Biochemist: The site on this YCII-related domain-containing protein from Pseudomonadota is mostly helical, with small and branched hydrophobic side chains set among acidic ones. How does a nanobody cover the greasy parts while satisfying the polar groups around them?

The target sequence is: MFVVLLTYTKPMDAVEAVRGIHREFLDRLYQQDILLASGPQIPKTGGVLIARGGRSKDELMDILREDPFYIQDMATYNIIEFDPVKHHAAIKDLL

The starting nanobody is: EVQLVESGGGLVQAGGSLRLSCVASGIKVRKSLLAWYRQPPGNERDWVATIYRESEHYADSVKGRFTVSRDNAKNTLYLQMNSLEPEDTATYYCWDFRHDIWGQGTLVTVSS

Modelled complex:
């Protein structure tokens, strides 16, 4: 599984202007069963994506390079791959 | 050098329409992520609309009334504003995301 940490590198005014286009991109990743969850950090210093396993970290980064946030230098991306050795039974088939 | 020049502002009565222009140089509007912002008198700058490739997004306060568009041959971004309200009174700015460049702004005043 992956945790993707986005850290904004632009002011919140800029982030607001791109948010709709970014969410369109994320919707495509949900339709492809790549993402499990996503949302803003609290406080809103960036975002978090939760991605399914089955790809390499490099393959996931190649996909994320098409994100408008990435293309427009809106955020840095930190991809953390982990082995979900313990997980809630409800998400067993999503890992 | 990237430059953005807004025009088309003025005084208009409530219910009226106005089209703003933003002429760009140093970038191609066809390939750029561009936005309109507005700053009401005495207030912070607010996002209005964004255009990128085939995608357009609008603030809730202007949905259905404002339309963002571009003319690639004239390298110009437009904001068509219909059904104007006094709350739409502001200085309107175009913005280029990649270079963080703003235009000088154009004032729109909507009278009741």
């Amino acid at each position: 599984m992956f945790v993707v940490l986005l850290t904004y590198t632009k002011p919140m005014d800029a982030v607001e202007a791109v948010r709709g286009i970014h969410r369109e991109f994320l919707d495509r990743l949900y339709q492809q069963d790549i993402l499990l969850a996503s949302g803003p950090q609290i406080p809103k210093t960036g975002g978090v994506l939760i991605a399914r396993g089955g790809r390499s970290k490099d393959e996931l980064m190649d996909i994320l390079r098409e994100d408008p946030f990435y293309i427009q230098d809106m955020a840095t991306y930190n991809i953390i791959e982990f082995d979900p050795v313990k997980h809630h039974a409800a998400i067993k088939d999503l890992l | 050098e990237v430059q953005l020049v807004e025009s088309g502002g003025g005084l208009v009565q409530a219910g009226g329409s106005l089209r703003l222009s933003c002429v760009a140089s140093g970038i191609k509007v066809r390939k750029s992520l561009l936005a309109w912002y507005r700053q009401p008198p005495g207030n912070e700058r607010d996002w209005v609309a964004t255009i990128y490739r085939e995608s357009e997004h609008y603030a809730d306060s202007v949905k259905g009334r404002f339309t963002v568009s571009r003319d690639n041959a004239k390298n110009t971004l437009y904001l068509q504003m219909n059904s104007l309200e006094p709350e739409d009174t502001a200085t309107y700015y175009c913005w280029d995301f990649r270079h963080d460049i703003w235009g000088q702004g154009t004032l729109v005043t909507v009278s009741s």

Structural biologist: All the structures and outcomes here are computed predictions, with no experiment behind them. Numbering runs sequentially along each chain, not by an antibody scheme.

Initially, the binder's Leu33, Tyr52, Trp95 and Phe97 cover a patch that includes target Ala14, Ala17, Val18, Ile21 and Met74. Framework residues Tyr37 and Trp47 lie against target Asp13, Glu16 and Ala17. The binder's Tyr37, Thr50 and Arg98 hydrogen-bond to the target backbone, and its Ser55 and His57 to target Glu24.

Biochemist: What happens on changing the binder's tyrosine 52 to alanine and serine 55 to lysine?

Structural biologist: Predicted affinity decreases. In CDR2, Tyr52 rests against target Ile21 and Ser55 bonds to target Glu24. The mutant cannot be placed reliably. Losing the ring may cost hydrophobic contact, but either substitution could be responsible.

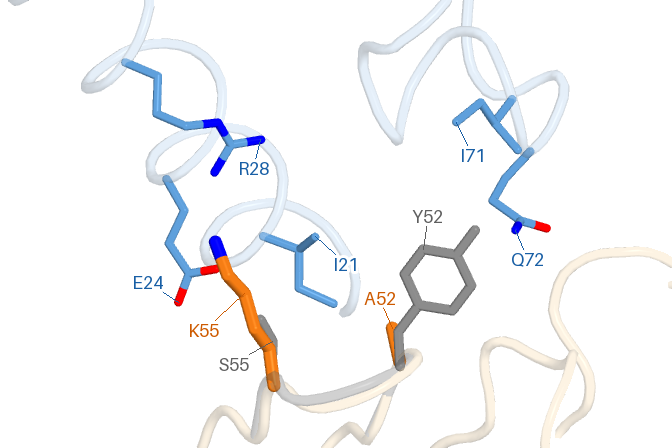
Tyrosine 52 to alanine and serine 55 to lysine, overlaid on the earlier pose, with old side chains gray, new ones orange, and target residues including Ile21 and Glu24 blue. In every panel, a dashed line is a polar contact in that particular model; a bond that most other predictions lack is treated as absent in the text.

Biochemist: And arginine 98 to lysine, in CDR3?

Structural biologist: Predicted binding is stronger, and this becomes the working design. Arg98 hydrogen-bonds to the backbone of target Ile71, whereas Lys98 uses its own backbone to bond with target Gln72. The positive charge stays, so perhaps the slimmer side chain lets the loop settle more comfortably.

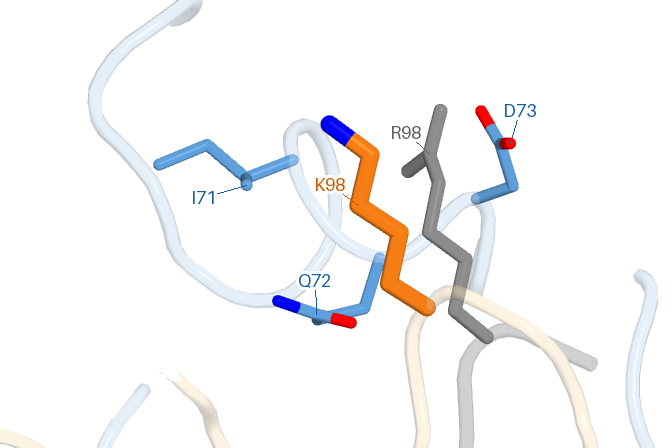
Arginine 98 to lysine, beside target Ile71, Gln72 and Asp73.

Biochemist: What about leucine 33 to valine with serine 55 to histidine?

Structural biologist: Predicted affinity decreases sharply. In the working design, Leu33 of CDR1 touches target Val18, Ile21 and Gln72. Valine may be too short to span them, and histidine may disturb the bond to target Glu24, but no dependable pose emerges to show either.

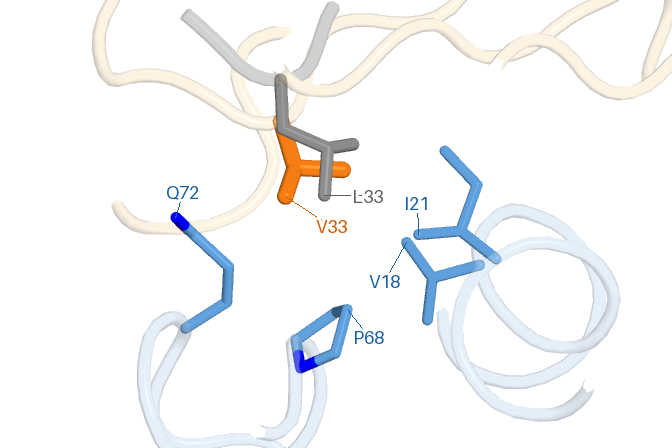
Leucine 33 to valine, facing target Val18, Ile21, Pro68 and Gln72.

Biochemist: How does tyrosine 52 to tryptophan fare?

Structural biologist: Predicted binding is about the same, so tyrosine stays. The larger ring keeps target Ile21 and also reaches Ile71, while the backbone of binder Phe97 gains a hydrogen bond to target Lys10. However, binder Leu33 loses touch with target Ile21, and these changes may cancel.

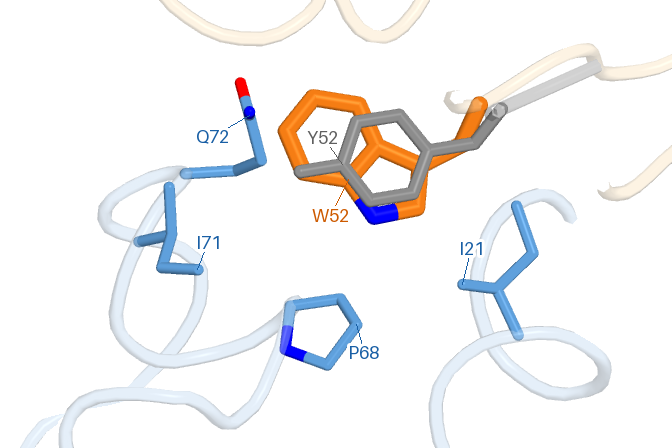
Tyrosine 52 to tryptophan, with target Ile21, Pro68, Ile71 and Gln72.

Biochemist: Take leucine 33 to proline together with threonine 50 to tryptophan.

Structural biologist: That gives much weaker predicted binding, with no reliable placement. Proline lacks leucine's reach toward target Val18 and Ile21 and constrains the backbone. Tryptophan replaces the small CDR2 residue that bonds to the backbone of target Ala17 with a bulky ring. Either could spoil the fit.

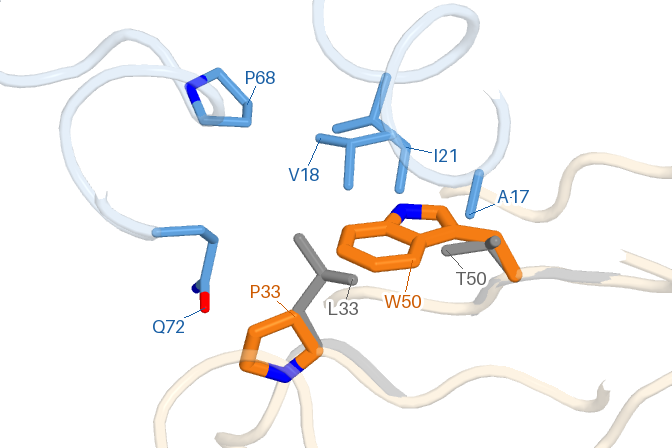
Leucine 33 to proline and threonine 50 to tryptophan, overlaid on the earlier pose near target Ala17, Val18 and Ile21.

Biochemist: Does histidine 99 to asparagine matter?

Structural biologist: Predicted affinity is essentially unchanged. Neither residue makes a lasting target contact from this CDR3 position, which probably explains the indifference. The working design keeps histidine.

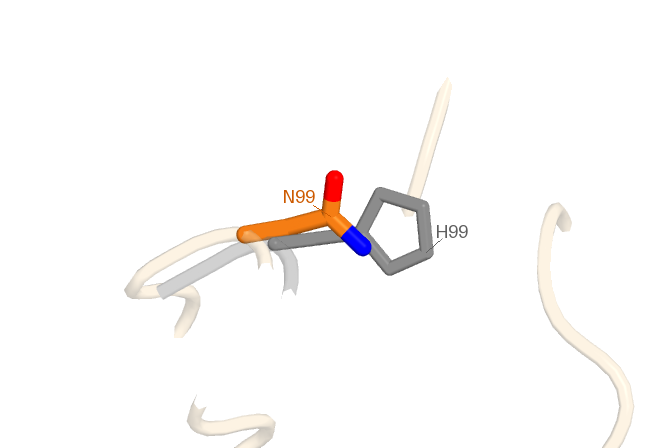
Histidine 99 to asparagine, with no target residue near enough to draw.

Biochemist: And glutamate 56 to isoleucine?

Structural biologist: Predicted binding holds roughly level, and the substitution is not kept. Neither side chain steadily engages the target from this part of CDR2. Binder Leu33 loses target Ile21, and binder Trp47 loses target Glu16, at no evident net cost.

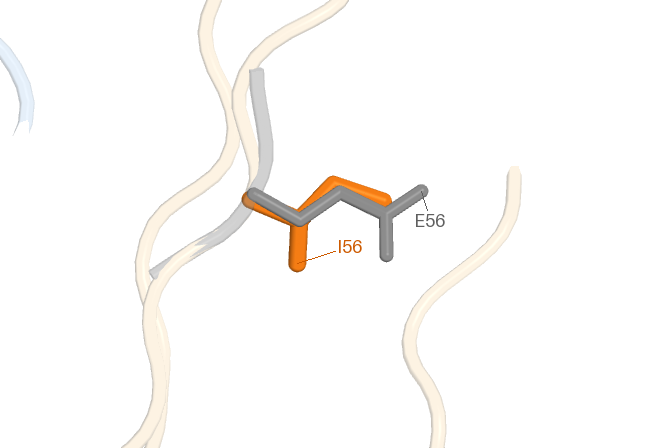
Glutamate 56 to isoleucine, with no target residue within drawing range.

Biochemist: What comes of threonine 50 to serine plus tyrosine 52 to aspartate?

Structural biologist: A large decrease in predicted affinity. Serine could in principle keep threonine's bond to the backbone of target Ala17. Aspartate, though, would put a negative charge by the target's hydrophobic Ile21, near acidic Glu24. That is a plausible cause, but the pose is uncertain and neither substitution is isolated.

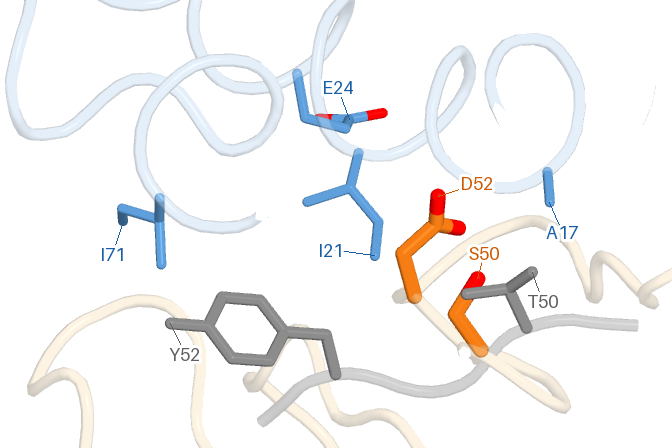
Threonine 50 to serine and tyrosine 52 to aspartate, near target Ala17, Ile21 and Glu24.

Biochemist: How about phenylalanine 97 to tyrosine?

Structural biologist: Predicted binding is weaker. In the working design, this CDR3 ring lies against target Ala17, Val18 and Gln72. The mutant's contacts are unresolved, but tyrosine adds only a hydroxyl, suggesting that extra length or polarity is unwelcome here.

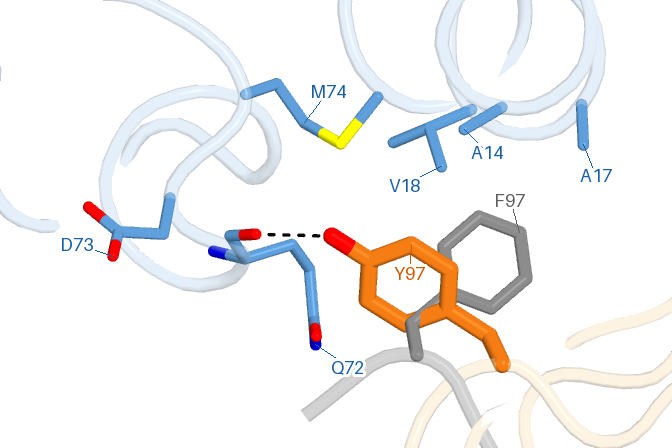
Phenylalanine 97 to tyrosine, among target Ala14, Ala17, Val18, Gln72 and Met74.

Biochemist: Suppose we pair serine 55 to asparagine with tryptophan 95 to isoleucine.

Structural biologist: Predicted affinity decreases, and the complex has no trustworthy arrangement. Ser55 bonds to target Glu24, while Trp95 in CDR3 covers target Ala14. Asparagine may have unsuitable geometry for that bond, or isoleucine may cover too little of the helix.

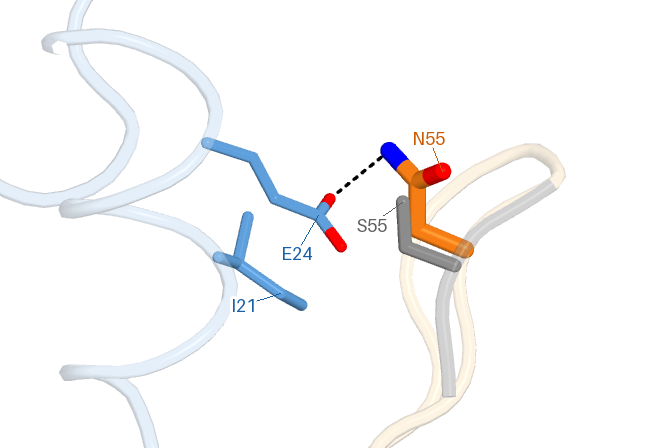
Serine 55 to asparagine, beside target Ile21 and Glu24.

Biochemist: What does leucine 33 to threonine do?

Structural biologist: It makes predicted binding far weaker, and here position 33 alone is responsible. Threonine is shorter, polar and branched next to the backbone. With no firm pose to inspect, I infer that it cannot replace leucine's hydrophobic contact with target Val18 and Ile21.

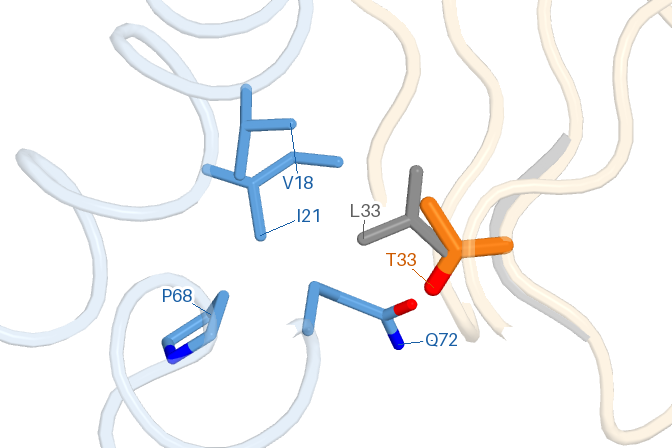
Leucine 33 to threonine, overlaid on the earlier pose by target Val18, Ile21 and Gln72.

Biochemist: And leucine 33 to arginine with threonine 50 to serine?

Structural biologist: Predicted affinity decreases steeply, leaving the new contacts undefined. Arginine has length, but would bring charge against target Val18 and Ile21. Serine removes a methyl group near target Ala17, and its share of the loss is unknown.

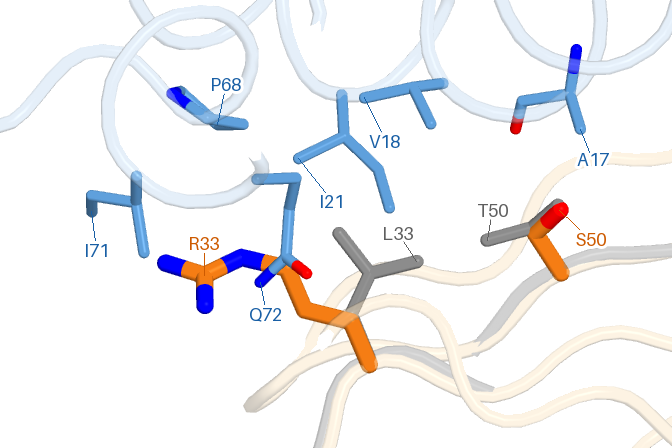
Leucine 33 to arginine and threonine 50 to serine, overlaid on the earlier pose near target Ala17, Val18 and Ile21.

Biochemist: What of leucine 33 to valine with serine 55 to aspartate?

Structural biologist: Much weaker binding is predicted, without a settled pose. Valine shortens the side chain facing target Val18 and Ile21, while aspartate replaces a hydrogen-bond donor to target Glu24 with a like charge. Both could hurt, although every mutant so far that lacks Leu33 suffers badly.

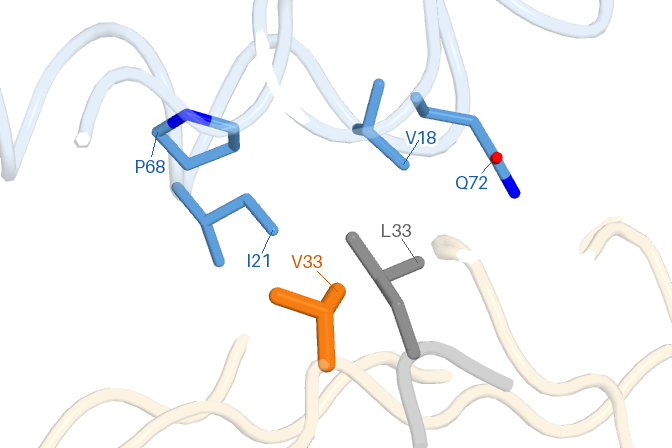
Leucine 33 to valine, with target Val18, Ile21, Pro68 and Gln72.

Biochemist: How does histidine 57 to methionine turn out?

Structural biologist: Predicted affinity decreases. His57 in CDR2 lies along target Gly20, Ile21 and Glu24, hydrogen-bonding to both that glycine's backbone and the glutamate. Methionine's placement is uncertain, but its side chain cannot donate hydrogen bonds, which may explain the loss.

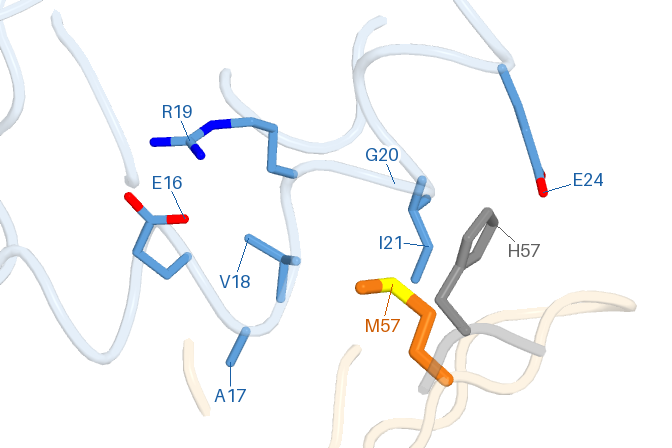
Histidine 57 to methionine, along the target stretch containing Gly20, Ile21 and Glu24.

Biochemist: And lysine 98 to glycine?

Structural biologist: Predicted binding is weaker, so lysine stays. Its bond to target Gln72 uses backbone atoms that glycine also has, so that contact does not explain the result. The mutant has no clear pose; perhaps glycine makes the loop too flexible.

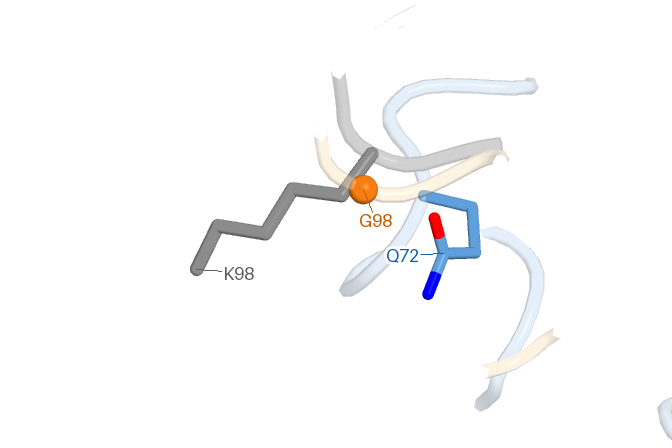
Lysine 98 to glycine, next to target Gln72.

Biochemist: What follows from tyrosine 52 to serine with phenylalanine 97 to tyrosine?

Structural biologist: Predicted affinity decreases greatly, and no convincing pose forms. Tyr97 is already unfavorable alone, where it replaces the ring against target Ala17 and Val18. The larger loss here suggests an added cost from removing the binder's aromatic cover over target Ile21.

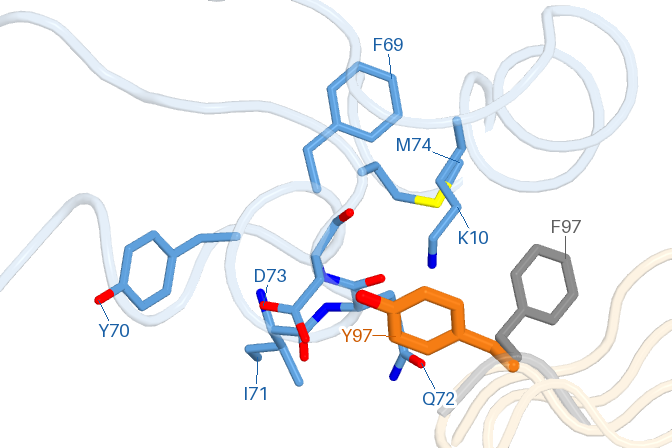
Phenylalanine 97 to tyrosine, overlaid on the earlier pose near target Lys10, Gln72 and Met74.

Biochemist: And tyrosine 52 to tryptophan with phenylalanine 97 to valine?

Structural biologist: Predicted affinity increases, and both enter the working design. Trp52 spans target Ile21 and Ile71, where tyrosine reaches only Ile21. Val97 touches target Ala14 and Met74 in place of Ala17, Val18 and Gln72. Binder Trp95 gains contact with target Asp13, and binder Lys98 now bonds to the backbone of target Ile71 and leans on Gln72.

Since Trp52 alone changes little, the gain points to valine, at least in tryptophan's company. A smaller nonpolar residue may let CDR3 sit closer.

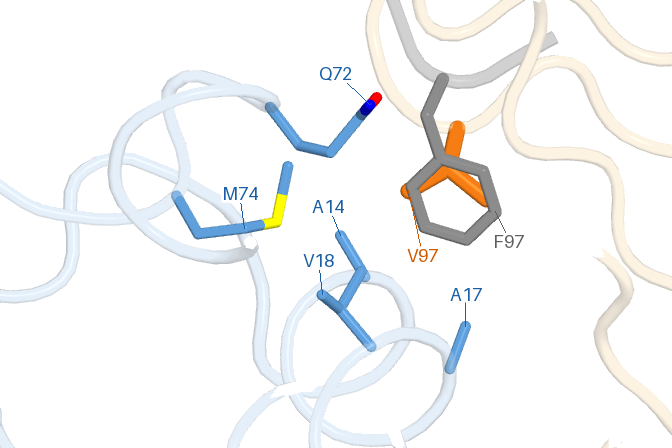
Phenylalanine 97 to valine, among target Ala14, Ala17, Val18, Gln72 and Met74.

Biochemist: What about alanine 35 to valine, in CDR1?

Structural biologist: Predicted binding is stronger, and valine is kept. Ala35 only grazes target Ala17, whereas Val35 sits against it, probably filling a small gap. Binder Tyr37 gains a hydrogen bond to target Glu16. Binder Val97 trades target Ala14 and Met74 for Val18, and its backbone bonds to target Lys10, while binder Lys98 stops leaning on target Gln72.

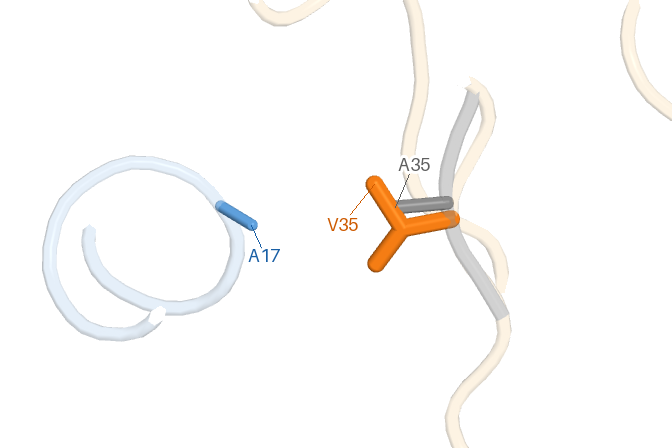
Alanine 35 to valine, opposite target Ala17.

Biochemist: Which design comes out best overall?

Structural biologist: The one combining alanine 35 to valine, tyrosine 52 to tryptophan, phenylalanine 97 to valine and arginine 98 to lysine. Its predicted binding is far stronger than the starting design's, though confidence in the modelled interface is moderate.

Its sequence is: EVQLVESGGGLVQAGGSLRLSCVASGIKVRKSLLVWYRQPPGNERDWVATIWRESEHYADSVKGRFTVSRDNAKNTLYLQMNSLEPEDTATYYCWDVKHDIWGQGTLVTVSS

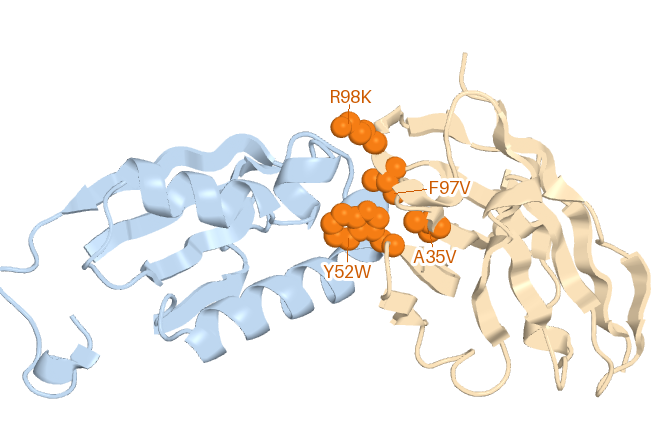
The whole final complex, with the target pale blue, the binder pale orange and side chains that differ from the start as orange spheres.

Biochemist: So what does this target want from a binder?

Structural biologist: The predictions favor carefully sized hydrophobic side chains over target Ala17, Val18 and Ile21. On the binder, that means leucine at 33, valine at 35 and an aromatic ring at 52, with valine at 97 when that ring is tryptophan. The binder's Tyr37, Trp47 and Trp95 complete the cover, though their individual contributions are not isolated.

Around that patch, the favored design keeps hydrogen-bonding partners: binder Ser55 and His57 for target Glu24, and binder Thr50 and Lys98 for the target backbone. The substitutions at binder positions 56 and 99 make little difference.

The predictions disfavor shortening Leu33 or making it polar, as well as tyrosine at 97, methionine at 57 and glycine at 98. Removing the ring at 52 or replacing Thr50 or Ser55 also looks risky, although that evidence comes only from paired substitutions.